Antibody Fv design against D-ribose pyranase from Bacillales

Target sequence: MKKAGILHPEMSHLVASLGHTDYVVLGDKGYPVPDHTKRIDLGITEDLPTVLQVLKVIETEFTIDRMIVTEEMLDISPERYKVLQQSYPNILFEKVTHQEFKELTNHSKGIIKTGDTCPYANMIIVSG

Starting Fv, numbered sequentially along each chain: VH: QVQLVQSGAEVKKPGSSVKVSCKASGGSPSSQSYSWVRQAPGQGLEYLGWILPLLDVPKYNEKFKGRVTITADKSTSTAYMELSSLRSEDTAVYYCARPGSVTDPDPDKLYWGQGTMVTVSS VL: DVVMTQSPLSLPVTLGQPASISCRSSQSLVDDYGKNSLYWFQQRPGQSPRRLIYKASNRDSGVPDRFSGSGSGTDFTLKISRVEAEDVGVYYCMQGASSPKTFGQGTKLEIK

Here is the predicted structure of the unmutated complex.
């Protein structure tokens, strides 16, 4: 019996394939996925799963160097950002604009799409 | 608090290259994006591109694709913009800009370098 | 590229009076969550640019509250409620919704 961690095969493979400075995107419900980007759709319904729930699962098998959020998350969804800071007090957070975030997605190892309804809940998780 | 200090003015001949540096000091150790903008004499602002040094992923204005190279050195907190195959219309002041860190009391503030005049003349 | 058109290009204003600068984009600047990626910059004579407004209506830190931004979609406005001598300079709008980022032509504000 697998004790814990990532049970989803494609997600487990994606996380296991990350080298130093590689990154993956966790996308909320509304986030547009670029053409040619590896996509794993986890959303069952609204807020199931959230970005936070997915993050909690992958952190057990993935060394996180940094998290990149958007300026718009800080401005529009500050309570989400506060939860992230409280949950990950030892992680350095960095920010880009939403448009810059979309430009970075093209170079990610993949995007995990969730059902998260929080606006601007998208995150880049950088491998340590 | 954060200061961006750019390299000095340069005079170049057509067909050559120039590399402008932008060194950050006084800020948070976290990596932030660097943007490059230029301004020809008496003209408006033109965006060249940006880099996030952490990921080493530069993005360029397609107008300059093939002539502009943007790089960064995380260990020295320095970003670079190199423009090749210089023409007289590339004569401009070149600026770098960088936002504050998420940990700064003022994370939305955008800091600018003093500008670097590049003159292209034969 | 998204074209940004400012009006007026020259704006003489009496000290203490209001000023208004218009910016129009060739396409909508609304992002996936309804926010407008429109920015305003000030460049005082002989100085580097300074960002005043981000996301159409939010003031950067240290920007006086006499500056305000408004608008949505393709039409945006920067207002200065009471012009002061230090406000002399060139004002630019910029869109950040589509790559590459592009600026308006600039509006030169002068005290008459």
């Amino acid at each position: 019996m697998k004790k814990a961690g990532i049970l989803h095969p494609e997600m487990s493979h994606l996380v296991a394939s990350l080298g130093h400075t590689d990154y993956v995107v966790l996308g909320d419900k509304g986030y547009p996925v670029p053409d040619h980007t590896k996509r794993i759709d986890l959303g069952i319904t609204e807020d199931l799963p959230t970005v936070l729930q997915v993050l909690k699962v992958i952190e057990t098998e993935f060394t996180i160097d940094r998290m990149i959020v958007t300026e718009e998350m800080l401005d529009i969804s500050p309570e989400r950002y506060k939860v992230l800071q409280q949950s990950y007090p030892n992680i350095l957070f960095e920010k880009v604009t939403h448009q810059e975030f979309k430009e970075l997605t093209n170079h990610s190892k993949g995007i995990i799409k969730t059902g998260d309804t929080c606006p601007y809940a998208n995150m880049i998780i950088v491998s340590g | 608090q954060v200061q961006l200090v750019q390299s000095g003015a340069e005079v170049k001949k057509p067909g050559s290259s120039v590399k402008v540096s932008c060194k950050a000091s006084g800020g948070s150790p976290s990596s932030q994006s660097y943007s490059w903008v230029r301004q020809a004499p008496g003209q408006g602002l033109e965006y060249l591109g940006w880099i996030l040094p952490l990921l080493d992923v530069p993005k360029y204005n397609e107008k300059f694709k093939g002539r502009v190279t943007i790089t960064a050195d995380k260990s020295t907190s320095t970003a670079y913009m190199e423009l090749s195959s210089l023409r007289s219309e590339d004569t401009a002041v070149y600026y770098c800009a960088r936002p504050g860190s998420v940990t700064d009391p003022d994370p939305d503030k955008l800091y600018w370098g003093q500008g670097t005049m590049v003159t292209v003349s034969s | 590229d998204v074209v940004m058109t400012q009006s007026p290009l020259s704006l003489p204003v009496t000290l203490g009076q209001p000023a208004s600068i218009s910016c129009r984009s060739s396409q909508s600047l609304v992002d996936d969550y309804g926010k407008n990626s429109l920015y305003w910059f000030q460049q005082r004579p002989g100085q580097s640019p300074r960002r005043l407004i981000y996301k159409a209506s939010n003031r950067d830190s240290g920007v006086p509250d006499r500056f305000s931004g408004s608008g949505s979609g393709t039409d945006f406005t920067l207002k200065i409620s009471r012009v002061e001598a230090e406000d002399v300079g060139v004002y630019y709008c910029m869109q950040g919704a589509s790559s590459p980022k592009t600026f308006g032509q600039g509006t030169k504000l002068e005290i008459k």

All structures and outcomes described here were predicted computationally and have not been tested by experiment.

1. Light Y33D and N58G made a far poorer predicted binder than the starting design, which remained the reference (the best design so far). Light Tyr33 had hydrogen-bonded to target Asp28 and Asn122 and lain against Asp28, His98, Pro119 and Tyr120, whereas light Asn58 had only grazed target Asp75. The variant could not be placed reliably on the target. Replacing a well-embedded aromatic ring with a short acid beside target Asp28 was the likelier cause, although the mutations were not separated.

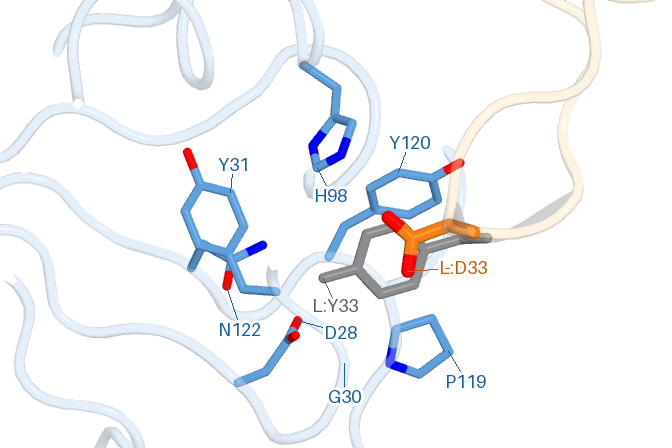
Light Y33D near target Asp28, His98, Tyr120 and Asn122, with the old side chain in gray, the new one in orange and target residues in blue. Each close-up shows one of several predicted models, with close polar atoms joined by dashes; the text follows the consensus of the predictions, so the two can differ.

2. With light Y39V and G96S, predicted affinity was essentially unchanged, and neither mutation was kept. Light Val39 lost the tyrosine's faint contact with target Thr97, and light Ser96 brushed target Gln99 as the glycine had. Elsewhere, heavy Ser33 gained a hydrogen bond to target Glu100 and heavy Leu52 reached target Leu104, with no net benefit. Both mutated positions appeared peripheral.

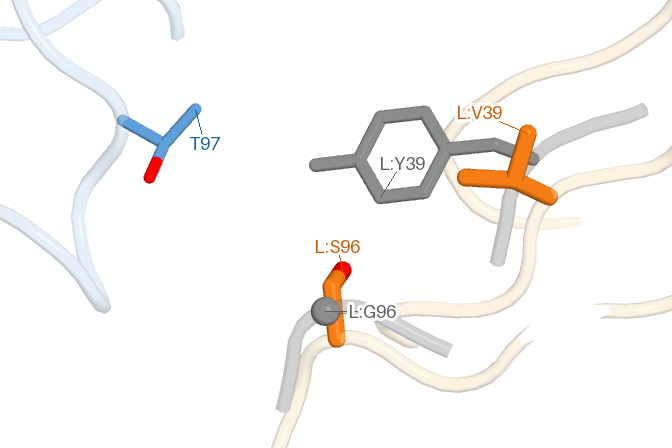
Light G96S and Y39V, shown with target Thr97.

3. Heavy L52V and P107A were computed to be neutral together, so the reference stood. In CDR-H2, the shorter Val52 only skimmed target Val96, against which the leucine had rested. In CDR-H3, Ala107 kept the hydrogen bond to target Lys95, plausibly because the binder made it through its backbone. Heavy Trp50 lost its hydrogen bond to target Glu103, while light Tyr33 gained contact with target Gly30.

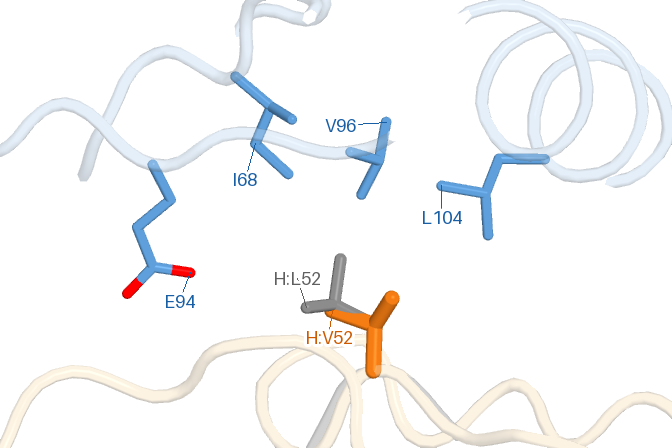
Heavy L52V among target Ile68, Glu94, Val96 and Leu104.

4. Heavy S31D and V57I increased predicted affinity, and this variant became the reference. In CDR-H1, Ser31 had simply rested against target Glu94. Heavy Asp31 formed a salt bridge with target Arg66 and used its backbone to hydrogen-bond to Glu94, despite sitting near that residue's negative charge. In CDR-H2, Ile57 kept the valine's contacts with target Leu104 and His107 and extended to Tyr23. Either the charge pairing or the fuller hydrophobic contact could have accounted for the gain.

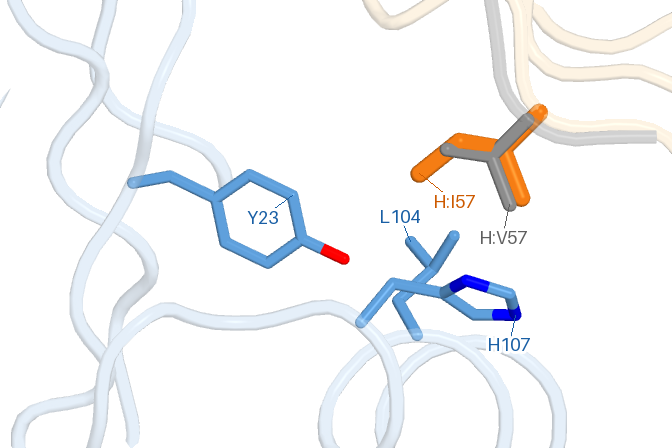
Heavy V57I beside target Tyr23, Leu104 and His107.

5. Adding heavy D108H and light K35Q gave a better predicted binder, and both were carried forward. Heavy Asp108 in CDR-H3 had sat close to target Glu71, acid against acid. Histidine removed that pairing and both touched and hydrogen-bonded to target Asp75. Light Gln35 lay against target Ile76 and Tyr120 just as the lysine had. The contacts suggested that the histidine better suited this acidic helical surface, but its contribution was not isolated.

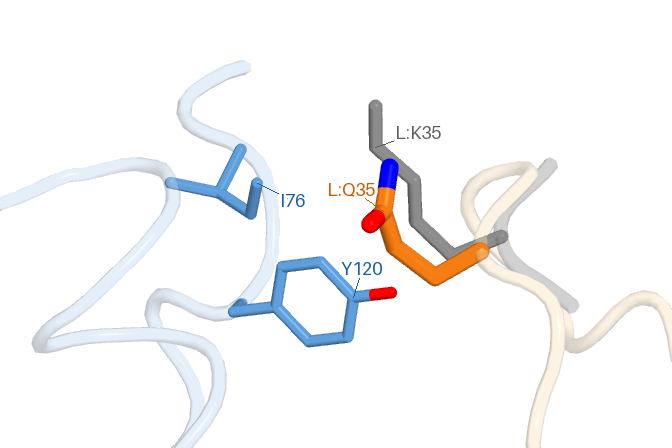
Light K35Q beside target Ile76 and Tyr120.

6. The combination of heavy I57W and light D32Y was computed to be unfavorable and was dropped. Heavy Trp57 still met target Tyr23 and His107, but both it and heavy Leu52 lost target Leu104, as though the ring fitted poorly. In CDR-L1, Asp32 had touched target Pro32, hydrogen-bonded to His98 and formed a salt bridge with Lys102; tyrosine exchanged all this for contact with target Gly30. Neighboring light Asp31 also lost its contact with target His98. Either mutation could have been costly.

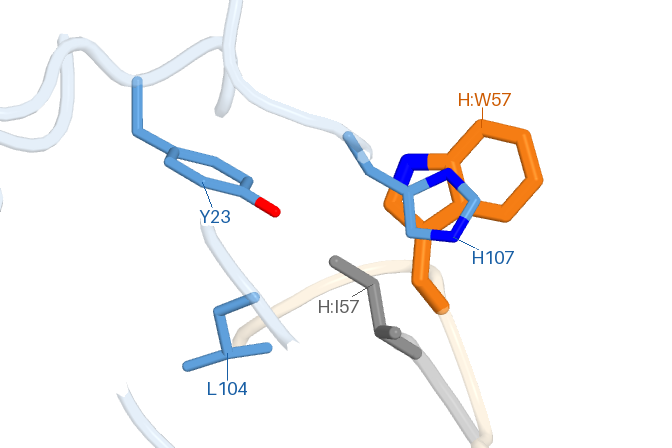
Heavy I57W with target Tyr23, Leu104 and His107.

7. Heavy I57V with light S37D left predicted affinity about the same, and the reference was retained. The return to valine gave up target Tyr23, and heavy Leu52 parted from target Leu104. Light Asp37 put a negative charge near target Glu72, where serine had made no consistent contact. The contacts did not explain why these changes were tolerated. The result hinted that heavy S31D had mattered more than V57I in variant 4, though the accompanying mutation left this uncertain.

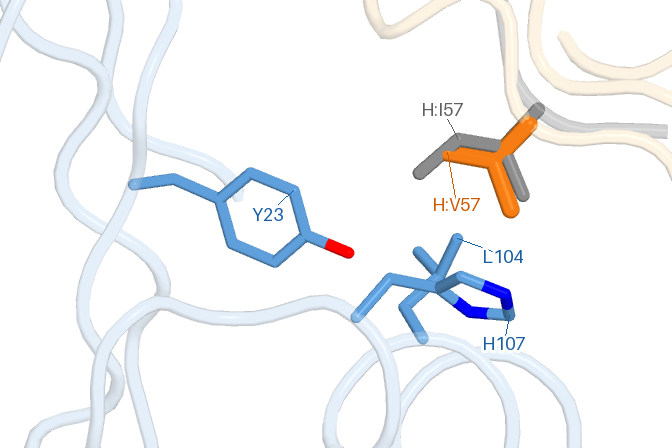
Heavy I57V next to target Tyr23, Leu104 and His107.

8. When light D31M and S98H were introduced, predicted affinity decreased, and neither was adopted. Light Met31 removed a like-charge pairing with target Glu72 and touched both Glu72 and His98, but it lost the aspartate's hydrogen bond and packing with target Tyr120. Light Tyr33 and Gln35 picked up hydrogen bonds to that tyrosine, yet light Tyr33 no longer lay against target Asp28 and Gly30, nor light Asp32 against target Pro32. Light His98 lost the serine's marginal contact with target Gln99. A disturbed fit of CDR-L1 seemed the more plausible explanation.

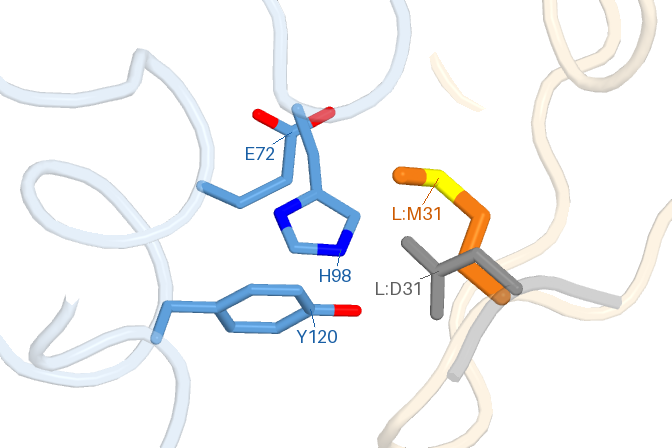
Light D31M near target Glu72, His98 and Tyr120.

9. Heavy S33Y and light D31H were computed to be strongly unfavorable, leaving the reference in place. Heavy Ser33 had scarcely reached target Glu100, whereas tyrosine lay against target Val96 and Glu100 and hydrogen-bonded to Glu71. However, heavy Leu52 lost target Val96 and Leu104, perhaps crowded by the ring. Light His31 kept contact with target His98 but, like the methionine before it, lost target Tyr120. That shared loss suggested that light Asp31 was useful despite its closeness to target Glu72.

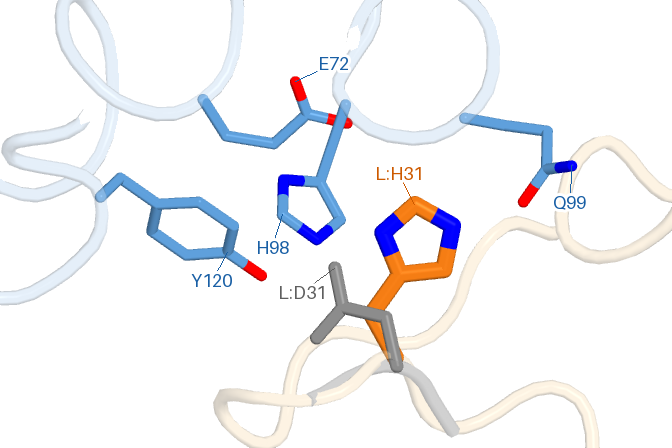
Light D31H among target Glu72, His98, Gln99 and Tyr120.

10. The variant carrying heavy S33I and light K101Y was a better predicted binder and became the reference. Heavy Ile33 rested against target Val96 and Glu100 with less bulk than tyrosine. In CDR-L3, Tyr101 traded the lysine's salt bridge to target Glu100 for packing against Gln99. Heavy Lys59 gained a salt bridge with target Glu103 as heavy Trp50 lost its hydrogen bond there, and heavy Leu52 and Leu55 lost target Val96 and Ile68, respectively. The new packing and charge pairing apparently outweighed these losses, though neither mutation could be credited alone.

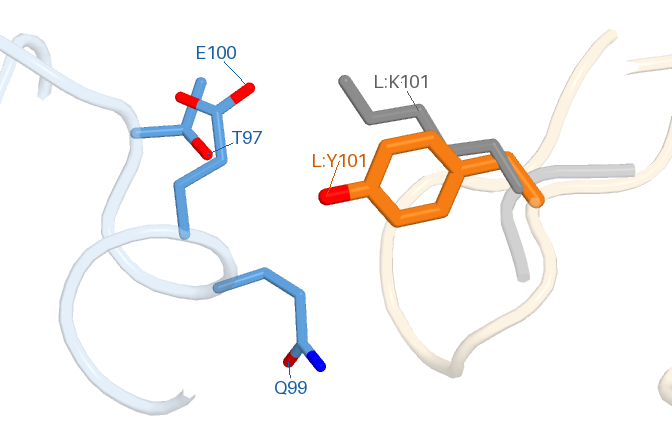
Light K101Y beside target Thr97, Gln99 and Glu100.

11. Heavy V102R and light D32S decreased predicted affinity and were discarded. In CDR-H3, Val102 had lain along the target strand at Phe93, Glu94 and Lys95. Arginine packed only against Phe93, but added a hydrogen bond to its backbone and a salt bridge with target Glu94. Light Ser32 merely grazed target Gly30, giving up Pro32, His98 and Lys102, and light Asp31 and Tyr33 also lost some packing. The damage to CDR-L1 may have masked any benefit from the arginine.

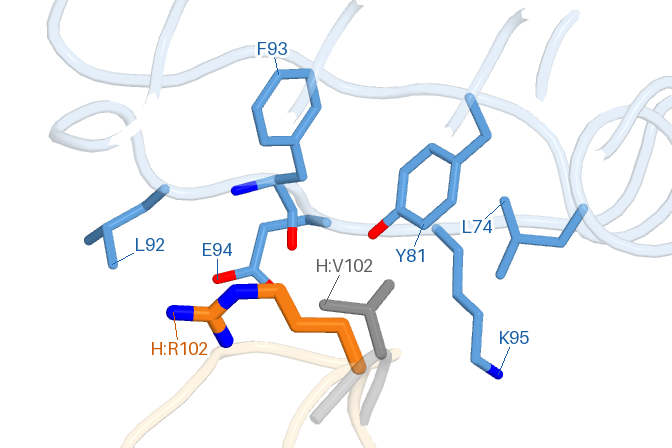
Heavy V102R near target Tyr81, Phe93, Glu94 and Lys95.

12. Pairing heavy Q32K with light D32L produced a much poorer predicted binder, so the reference held. Heavy Lys32 turned the glutamine's hydrogen bond to target Glu94 into a salt bridge. Light Leu32, similar to aspartate in shape but nonpolar, lost the polar links to target His98 and Lys102 and hardly reached Gly30. Light Asp31 and Tyr33 again lost packing. Tyrosine, serine and leucine at light position 32 had each accompanied a decline, which implicated loss of the aspartate, although each came with another mutation.

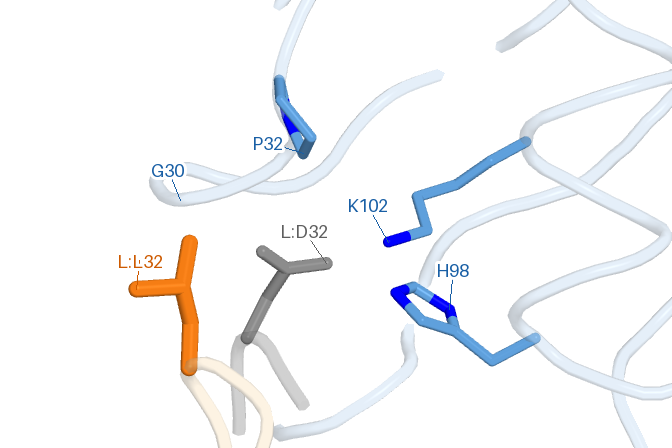
Light D32L with target Gly30, Pro32, His98 and Lys102.

13. Light S98E and S99D in CDR-L3 made no appreciable difference to predicted affinity and were not kept. Light Glu98, like the serine, only brushed target Gln99. Light Asp99 hydrogen-bonded to that glutamine but brought its charge near target Glu103, so attraction and repulsion may have cancelled. Heavy Asp31 also gained packing against target Glu94.

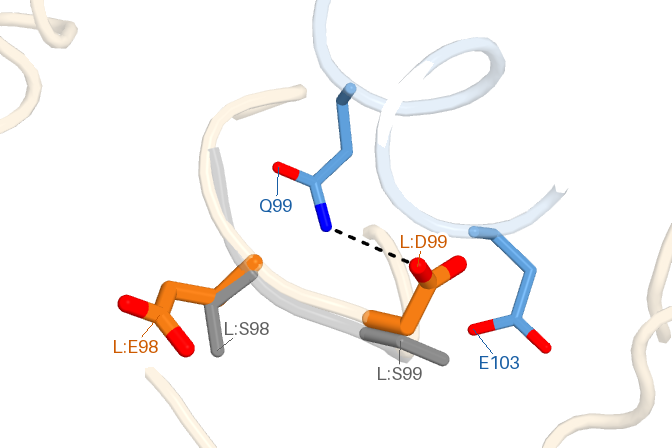
Light S99D and S98E near target Gln99 and Glu103.

14. Heavy G100A with light A97V was computed to be about neutral, and the reference was unchanged. Heavy Ala100 preserved the hydrogen bond from its backbone to target Lys95, although heavy Pro107 lost its own. Light Val97 stayed at the fringe of target Gln99. Neither larger side chain found a new target contact.

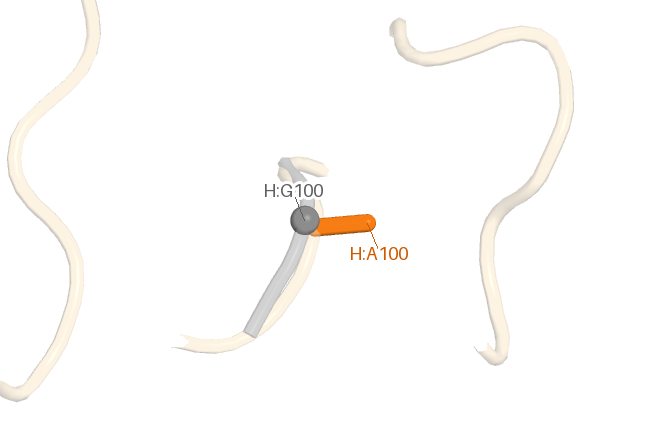
Heavy G100A, with no target residue close enough to be drawn.

The best design overall was variant 10, carrying heavy S31D, S33I, V57I and D108H with light K35Q and K101Y. It was a far better predicted binder than the starting Fv, and its interface was modelled with confidence.

Final sequence: VH: QVQLVQSGAEVKKPGSSVKVSCKASGGSPSDQIYSWVRQAPGQGLEYLGWILPLLDIPKYNEKFKGRVTITADKSTSTAYMELSSLRSEDTAVYYCARPGSVTDPDPHKLYWGQGTMVTVSS VL: DVVMTQSPLSLPVTLGQPASISCRSSQSLVDDYGQNSLYWFQQRPGQSPRRLIYKASNRDSGVPDRFSGSGSGTDFTLKISRVEAEDVGVYYCMQGASSPYTFGQGTKLEIK

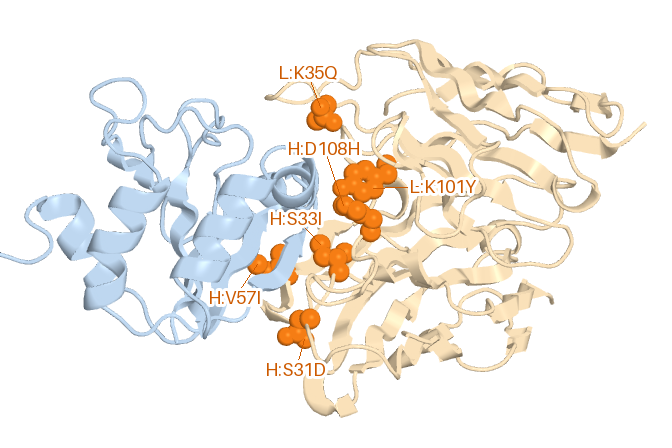
The whole final complex, with the target in pale blue, the binder in pale orange and side chains that differ from the start as orange spheres.

The predictions most consistently favored preserving the center of CDR-L1. That meant aspartate at light 31 to hydrogen-bond to target Tyr120, aspartate at light 32 for target His98 and Lys102, and tyrosine at light 33 to lie against target His98, Pro119 and Tyr120 while bonding to Asp28 and Asn122. Every variant altering one of these was a poorer predicted binder. The best design also kept light Lys55 paired with target Glu72, and had uncharged glutamine at light 35 and tyrosine at light 101.

On the heavy chain, the predictions favored medium-sized aliphatic side chains at positions 33, 52, 55 and 57, alongside Trp50, over the target surface around Tyr23, Val96 and Leu104. Variants with large aromatics at heavy 33 or 57 fared worse, though both also altered CDR-L1. Around this patch, the favored design placed an acid at heavy 31 against target Arg66, lysine at heavy 59 against target Glu103, and histidine rather than an acid at heavy 108 beside target Glu71 and Asp75, while the CDR-H3 backbone held target Lys95. Because mutations came in pairs, these individual preferences remained inferences. The predictions offered little reward for the mutations tried at light 96 to 99, and argued most clearly against seeking new contacts at the expense of light Asp31, Asp32 or Tyr33.